Nanobody substitutions against a Mycolicibacterium PASTA domain protein

The target was a PASTA domain-containing protein from Mycolicibacterium, and the sequence used may cover only one domain of it. The site combined a polar helix face, an exposed strand edge and neighboring loops. All structures and outcomes here were computed, and none was measured in an experiment.

Target: MKKLLVAAMTVGMAVASSSTAAAEPSWTMPNLVGMDLQGAQDAIQSLTRGAVWFSGSTDLTGKGRAQIIDRNWQVCTSTPAAGATITTSTAVRFGVVRDTEKCP

Starting nanobody: QVQLVESGGGLVQAGGSLRLSCAASGRTDNIRKMGWFRQAPGKEREFVAAILWSSGTTYYADSVKGRFTISRDNAKNTVYLQMNSLKPEDTAVYYCAAARKYYYGGESIVKIYWGQGTQVTVSS

Numbering is sequential along each chain, with no antibody scheme applied. In the starting model, several nanobody side chains surrounded target Trp53, CDR2 lay against target Gln45 to Gly50, and CDR3 ran along target Ser57 toward the loop holding Ala66 to Ile68. Each variant was compared with its parent, the best design up to that point, and all substitutions were in the nanobody.

1. Tyr103Trp/Ser108Trp was strongly disfavored by the calculation. Tyr103 had rested on target Ala66, Gln67 and Ile68, while Ser108 paired its backbone with target Ser57. The variant could not be placed reliably, perhaps because the added bulk crowded CDR3.

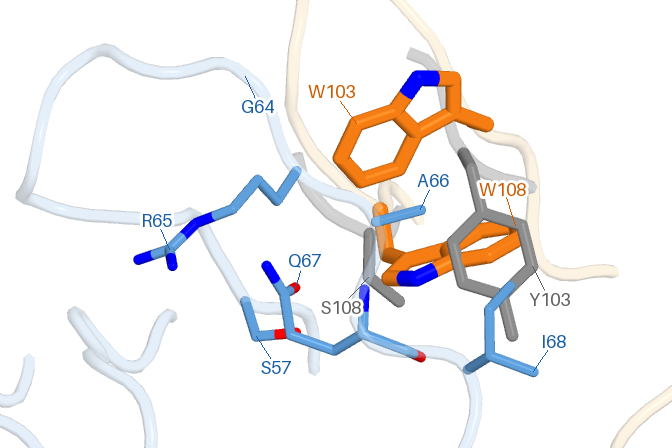
Tyr103Trp/Ser108Trp near target Ser57 and Gly64 to Ile68, with old side chains gray, new ones orange and target residues blue. In every panel, a dashed line is a polar contact in that particular model; the text follows the consensus of the predictions, so the two can differ.

2. Lys33Val/Tyr103Ile ranked far lower, with no dependable binding geometry. Lys33 had hydrogen-bonded to target Gln45 and the backbone of Gly50 and Val52, which a valine side chain cannot do. Isoleucine also removed the ring that lay on the target loop, so either loss could have mattered.

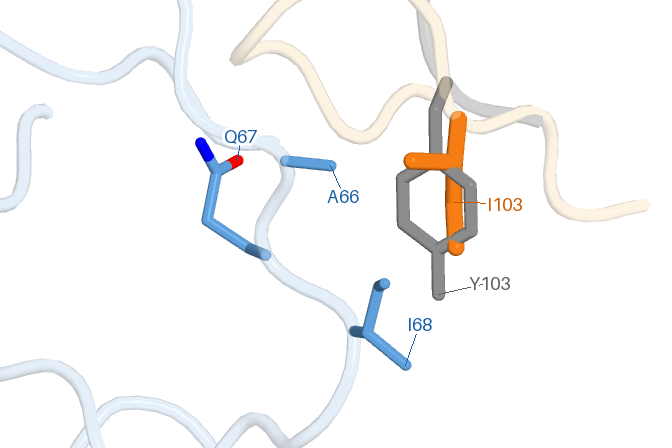
Tyr103Ile beside target Ala66, Gln67 and Ile68.

3. Glu107Asp/Val110His came out ahead in the prediction and became the parent. Both original residues had only grazed the target. The shorter Asp107 hydrogen-bonded to target Thr58 and formed a salt bridge with Arg93, while His110 bonded to target Ser55, including backbone to backbone. Nanobody Phe47 gained packing on target Gly50 and Ala51, although Tyr103 let go of target Gln67. Better attachment along the strand plausibly explained the gain.

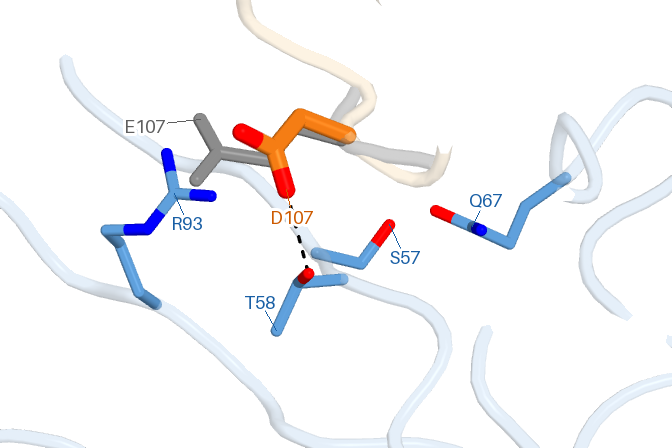
Glu107Asp with target Ser57, Thr58, Gln67 and Arg93.

4. Gly35Met/Gly105Ser fell far behind, and its placement was uncertain. The glycines had made only glancing contact, Gly35 with target Trp53 and Gly105 with target Gly64 to Ala66. That explained little, though glycine may have provided necessary space or backbone freedom.

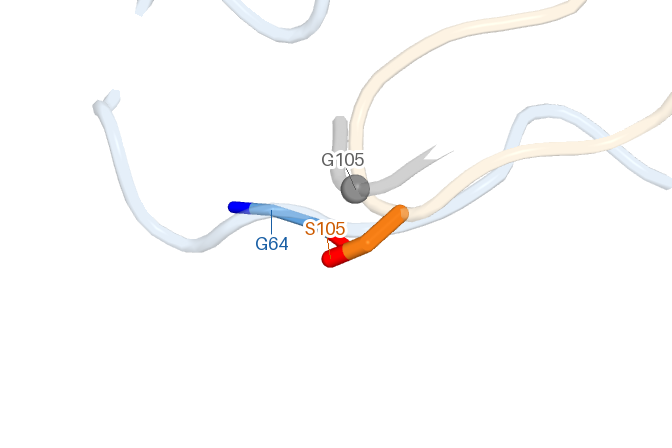
Gly105Ser next to target Gly64.

5. Tyr103Trp/Ile109Trp was predicted to be beneficial and was carried forward. Trp103 covered target Ala66 and Ile68 as tyrosine had, and Trp109 only brushed target Ser55 and Gly56, so the contacts did not explain the gain. Tolerance of Trp103 here cast suspicion on Ser108Trp in variant 1, although the parents differed.

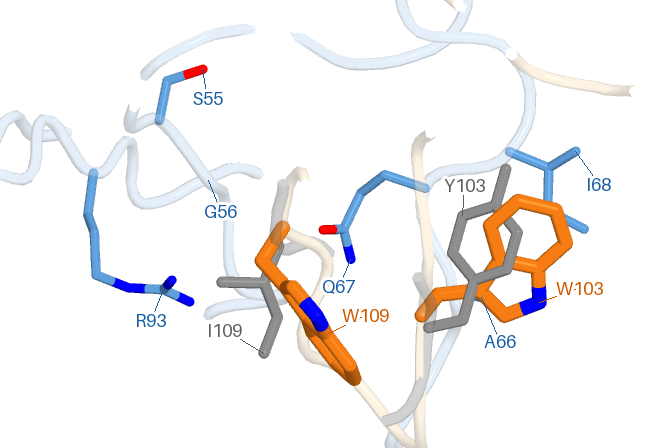
Tyr103Trp/Ile109Trp with target Ser55, Gly56, Ala66 to Ile68 and Arg93.

6. Asp107Ser/Ile112Tyr was predicted to be strongly deleterious. Ser107 kept the hydrogen bond to target Thr58 but, being uncharged, lost the salt bridge to Arg93. Tyr112 touched target Trp53 without also reaching Phe54 as isoleucine had. Either loss may have contributed.

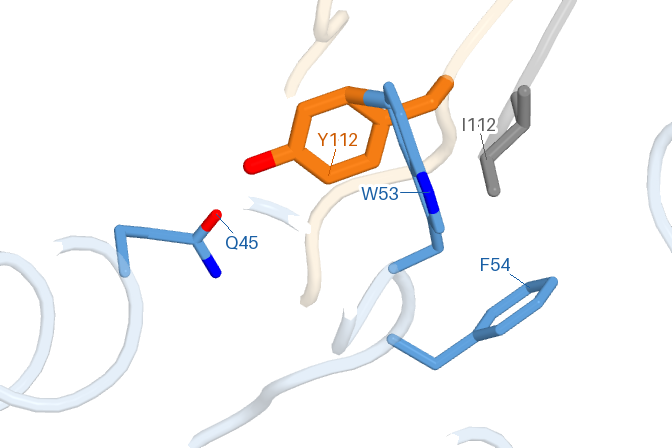
Ile112Tyr near target Gln45, Trp53 and Phe54.

7. Ala99Ile/Lys101Gln ranked much lower and yielded no trustworthy complex. Ala99 had sat against target Trp53, and Lys101 had bound the backbone of target Gln67 and the carboxylate of Asp70. Glutamine removed that charge pairing, while isoleucine may have crowded the tryptophan.

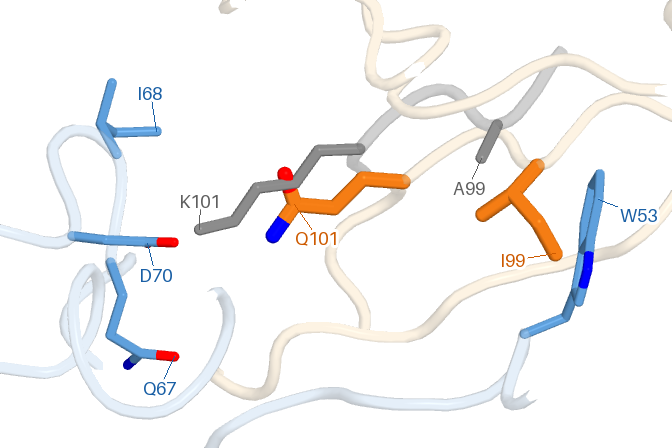
Ala99Ile/Lys101Gln with target Trp53, Gln67, Ile68 and Asp70.

8. The calculation heavily disfavored Leu52Tyr/Tyr59Thr, which had no reliable pose. Leu52 had leaned on target Gln45, and Tyr59 had spanned target Gln45, Ser46, Arg49 and Gly50. Threonine was probably too small to cover that patch, and a ring at 52 may have fitted poorly.

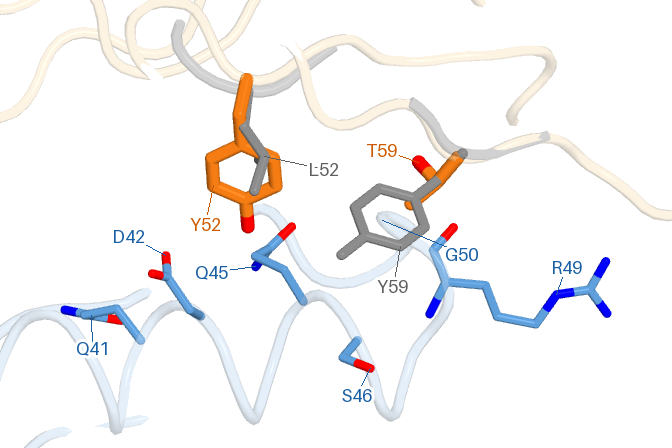
Leu52Tyr/Tyr59Thr laid onto the parent's pose, near target Gln45, Ser46, Arg49 and Gly50.

9. Met34Phe/Ser108Leu came out far behind, without a credible placement. Met34 had scarcely met target Trp53, but Ser108 by now hydrogen-bonded to target Gln67 as well as pairing with Ser57. Leucine offered no hydroxyl, and phenylalanine might separately have disturbed the nanobody's core.

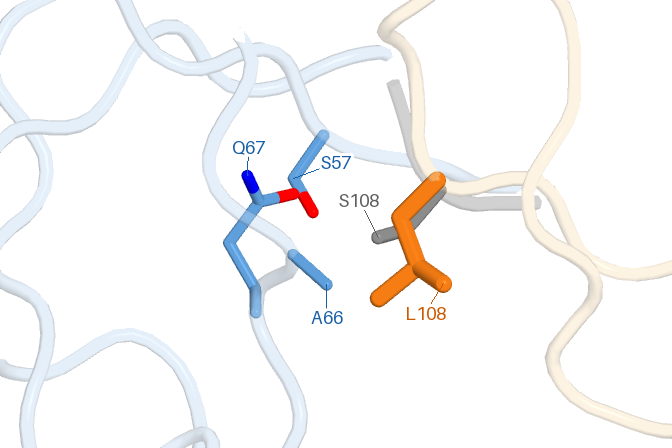
Ser108Leu beside target Ser57, Ala66 and Gln67.

10. Arg32Tyr/Tyr102Val ranked higher and became the parent. Arg32 had bonded to the backbone of target Ile68. Tyr32 instead faced the target helix, packing against Gln41 and Gln45 and hydrogen-bonding to Asp42 and the Gln41 backbone. Nanobody Phe47 also reached target Trp53, while His110 kept only its backbone pairing with target Ser55. Position 102 made no lasting contact either way, so Tyr32 was the likelier contributor, though it was not tested alone.

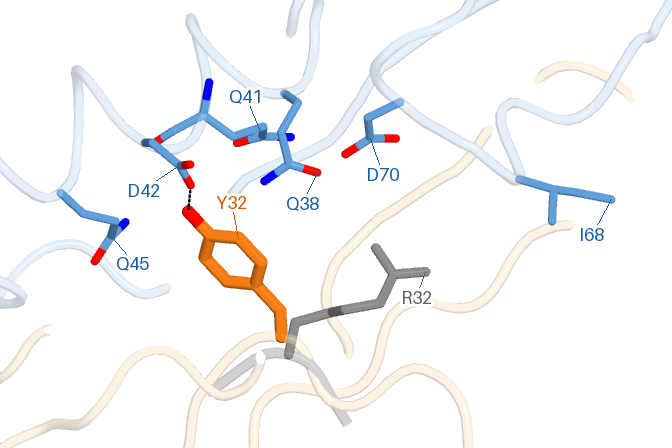
Arg32Tyr with target Gln38, Gln41, Asp42, Gln45, Ile68 and Asp70.

11. Tyr59Glu/Ala97Gly was strongly disfavored, and the model could not settle on a pose. Glutamate might have complemented target Arg49, but it lacked the broad face that tyrosine laid across that patch. Glycine also removed the methyl group touching target Trp53.

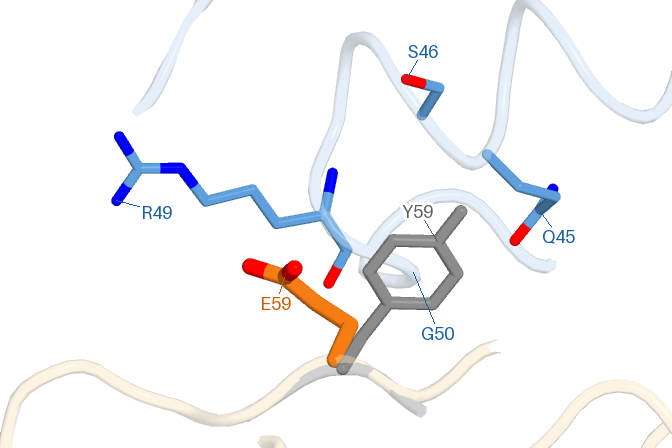
Tyr59Glu laid onto the parent's pose, with target Gln45, Ser46, Arg49 and Gly50.

12. Ser108Asp/Ile112Leu ranked far below the parent, with an unresolved binding mode. Ser108 had fitted closely against target Gln67, and Ile112 against target Trp53 and Phe54. Since tryptophan, leucine and aspartate at 108 all accompanied large losses, that spot probably needed something small and neutral.

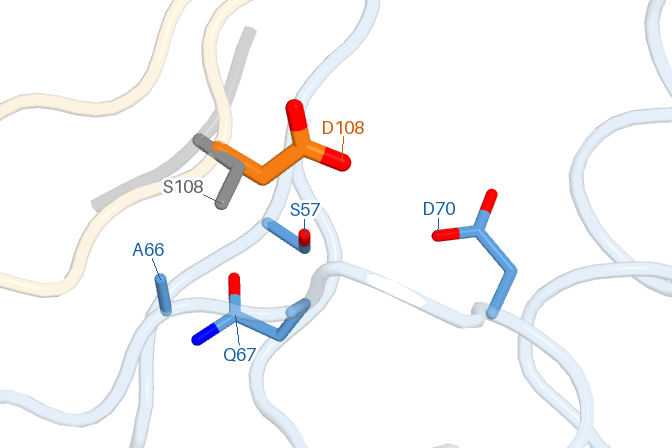
Ser108Asp near target Ser57, Ala66, Gln67 and Asp70.

13. Lys33Leu/His110Tyr came out well behind in the prediction. Leu33 still touched target Trp53 but gave up the hydrogen bonds to Gln45, Gly50 and Val52. Tyr110 kept the pairing with target Ser55 and added contacts with Gln41 and Asp70. These apparently could not offset the missing amine and lost packing from nanobody Phe47, Leu52 and Lys101.

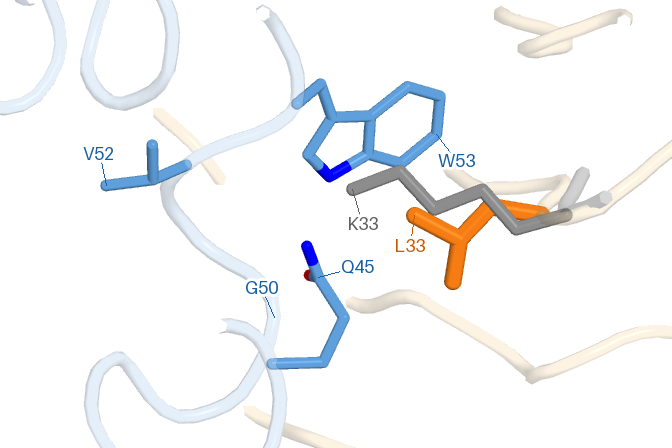
Lys33Leu with target Gln45, Gly50, Val52 and Trp53.

14. Ala97Tyr/Ala99Ile was predicted to be highly deleterious. Ile99 stayed on target Trp53, but Tyr97 left it and only skimmed target Gly50. Nanobody Lys33 lost its hold on target Val52 and Trp53, suggesting that the larger residues had reshaped the pocket around the tryptophan.

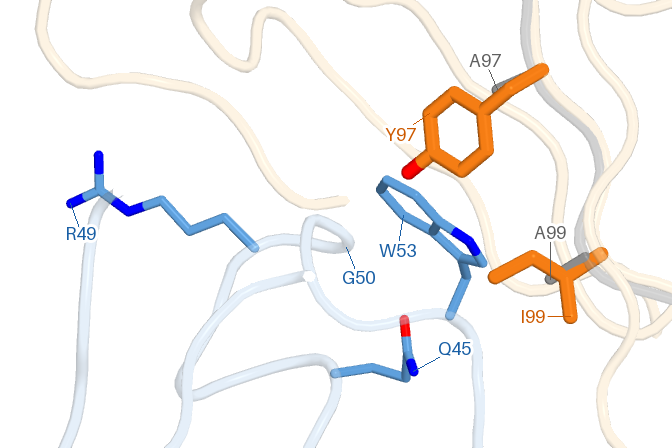
Ala97Tyr/Ala99Ile, with the parent laid onto the new pose, near target Gln45, Arg49, Gly50 and Trp53.

15. Tyr59Leu/His110Tyr ranked lower. Leu59 retained target Arg49 and Gly50 but no longer reached Gln45 or Ser46, while Tyr110 remained paired with target Ser55. Nanobody Gly105 also lost its backbone bond to target Ala66. Reduced coverage of the helix was a plausible cause.

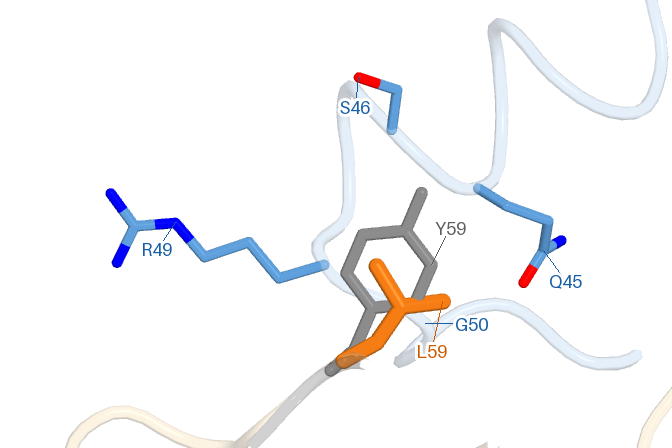
Tyr59Leu beside target Gln45, Ser46, Arg49 and Gly50.

16. Tyr32His/Ile112Leu was disfavored by the calculation. The shorter His32 lost tyrosine's hydrogen bonds to target Gln41 and Asp42 and hardly reached Gln45. Leu112 kept target Trp53 but lost Phe54, so both positions gave up contacts despite the conservative chemistry.

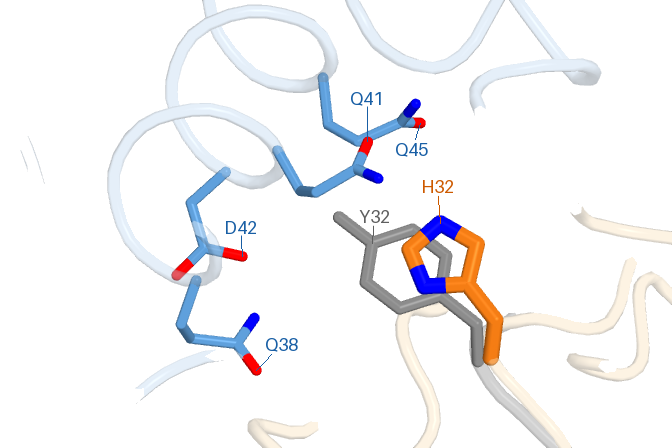
Tyr32His with target Gln38, Gln41, Asp42 and Gln45.

17. Tyr59His/Ile112Ala fell far behind and could not be positioned with confidence. Both side chains shrank, presumably thinning the packing over the target's helix end and over its Trp53 and Phe54.

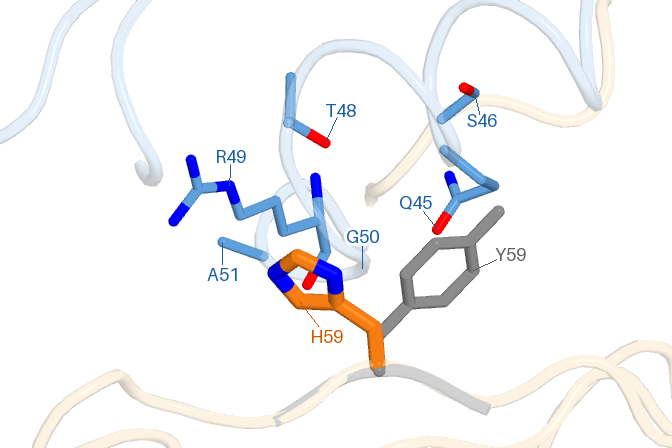
Tyr59His laid onto the parent's pose, near target Gln45, Ser46 and Thr48 to Ala51.

18. Trp103Phe/His110Tyr was predicted to be neutral, and the parent was retained. Phe103 still covered target Ala66 and Ile68, and Tyr110 kept the pairing with target Ser55 while packing on it and Gln41. This tolerance pointed toward Lys33Leu and Tyr59Leu as the likelier liabilities in variants 13 and 15.

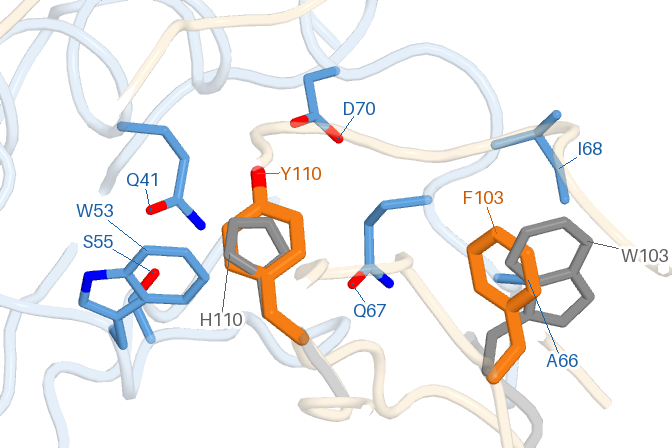
Trp103Phe/His110Tyr with target Gln41, Trp53, Ser55, Ala66 to Ile68 and Asp70.

The best design was variant 10, carrying Arg32Tyr/Tyr102Val/Tyr103Trp/Glu107Asp/Ile109Trp/Val110His. It ranked far above the start and had a confidently predicted interface.

Final nanobody: QVQLVESGGGLVQAGGSLRLSCAASGRTDNIYKMGWFRQAPGKEREFVAAILWSSGTTYYADSVKGRFTISRDNAKNTVYLQMNSLKPEDTAVYYCAAARKVWYGGDSWHKIYWGQGTQVTVSS

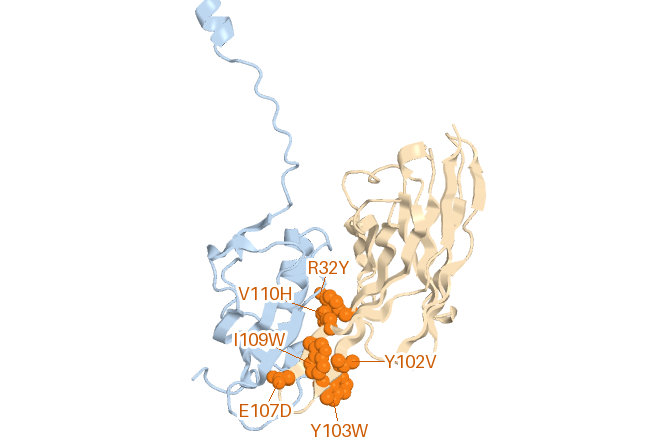
The final complex, with the target pale blue, the nanobody pale orange and side chains differing from the start as orange spheres.

Because substitutions came in pairs, preferences at single positions remained inferences. The predictions favored enclosing target Trp53 with nanobody Phe37, Phe47, small alanines at 97 and 99, and Ile112, which also reached target Phe54. They favored tyrosines at nanobody 32 and 59 to cover the target helix, with Leu52 against target Gln45. They also favored Lys33 as a donor to target Gln45 and the adjoining loop backbone, and Lys101 opposite target Asp70.

Along CDR3, the predictions favored an aromatic ring at 103 over target Ala66 and Ile68, and backbone hydrogen bonds from Gly105, Gly106, Ser108 and position 110, where histidine or tyrosine served. Asp107 held target Thr58, although its salt bridge to Arg93 was absent from the final model. The changes to avoid, by these predictions, were removing either lysine's charge, shrinking either helix-facing tyrosine, replacing Ser108 or Ile112, and adding bulk at Gly35, Gly105 or the alanines beside target Trp53.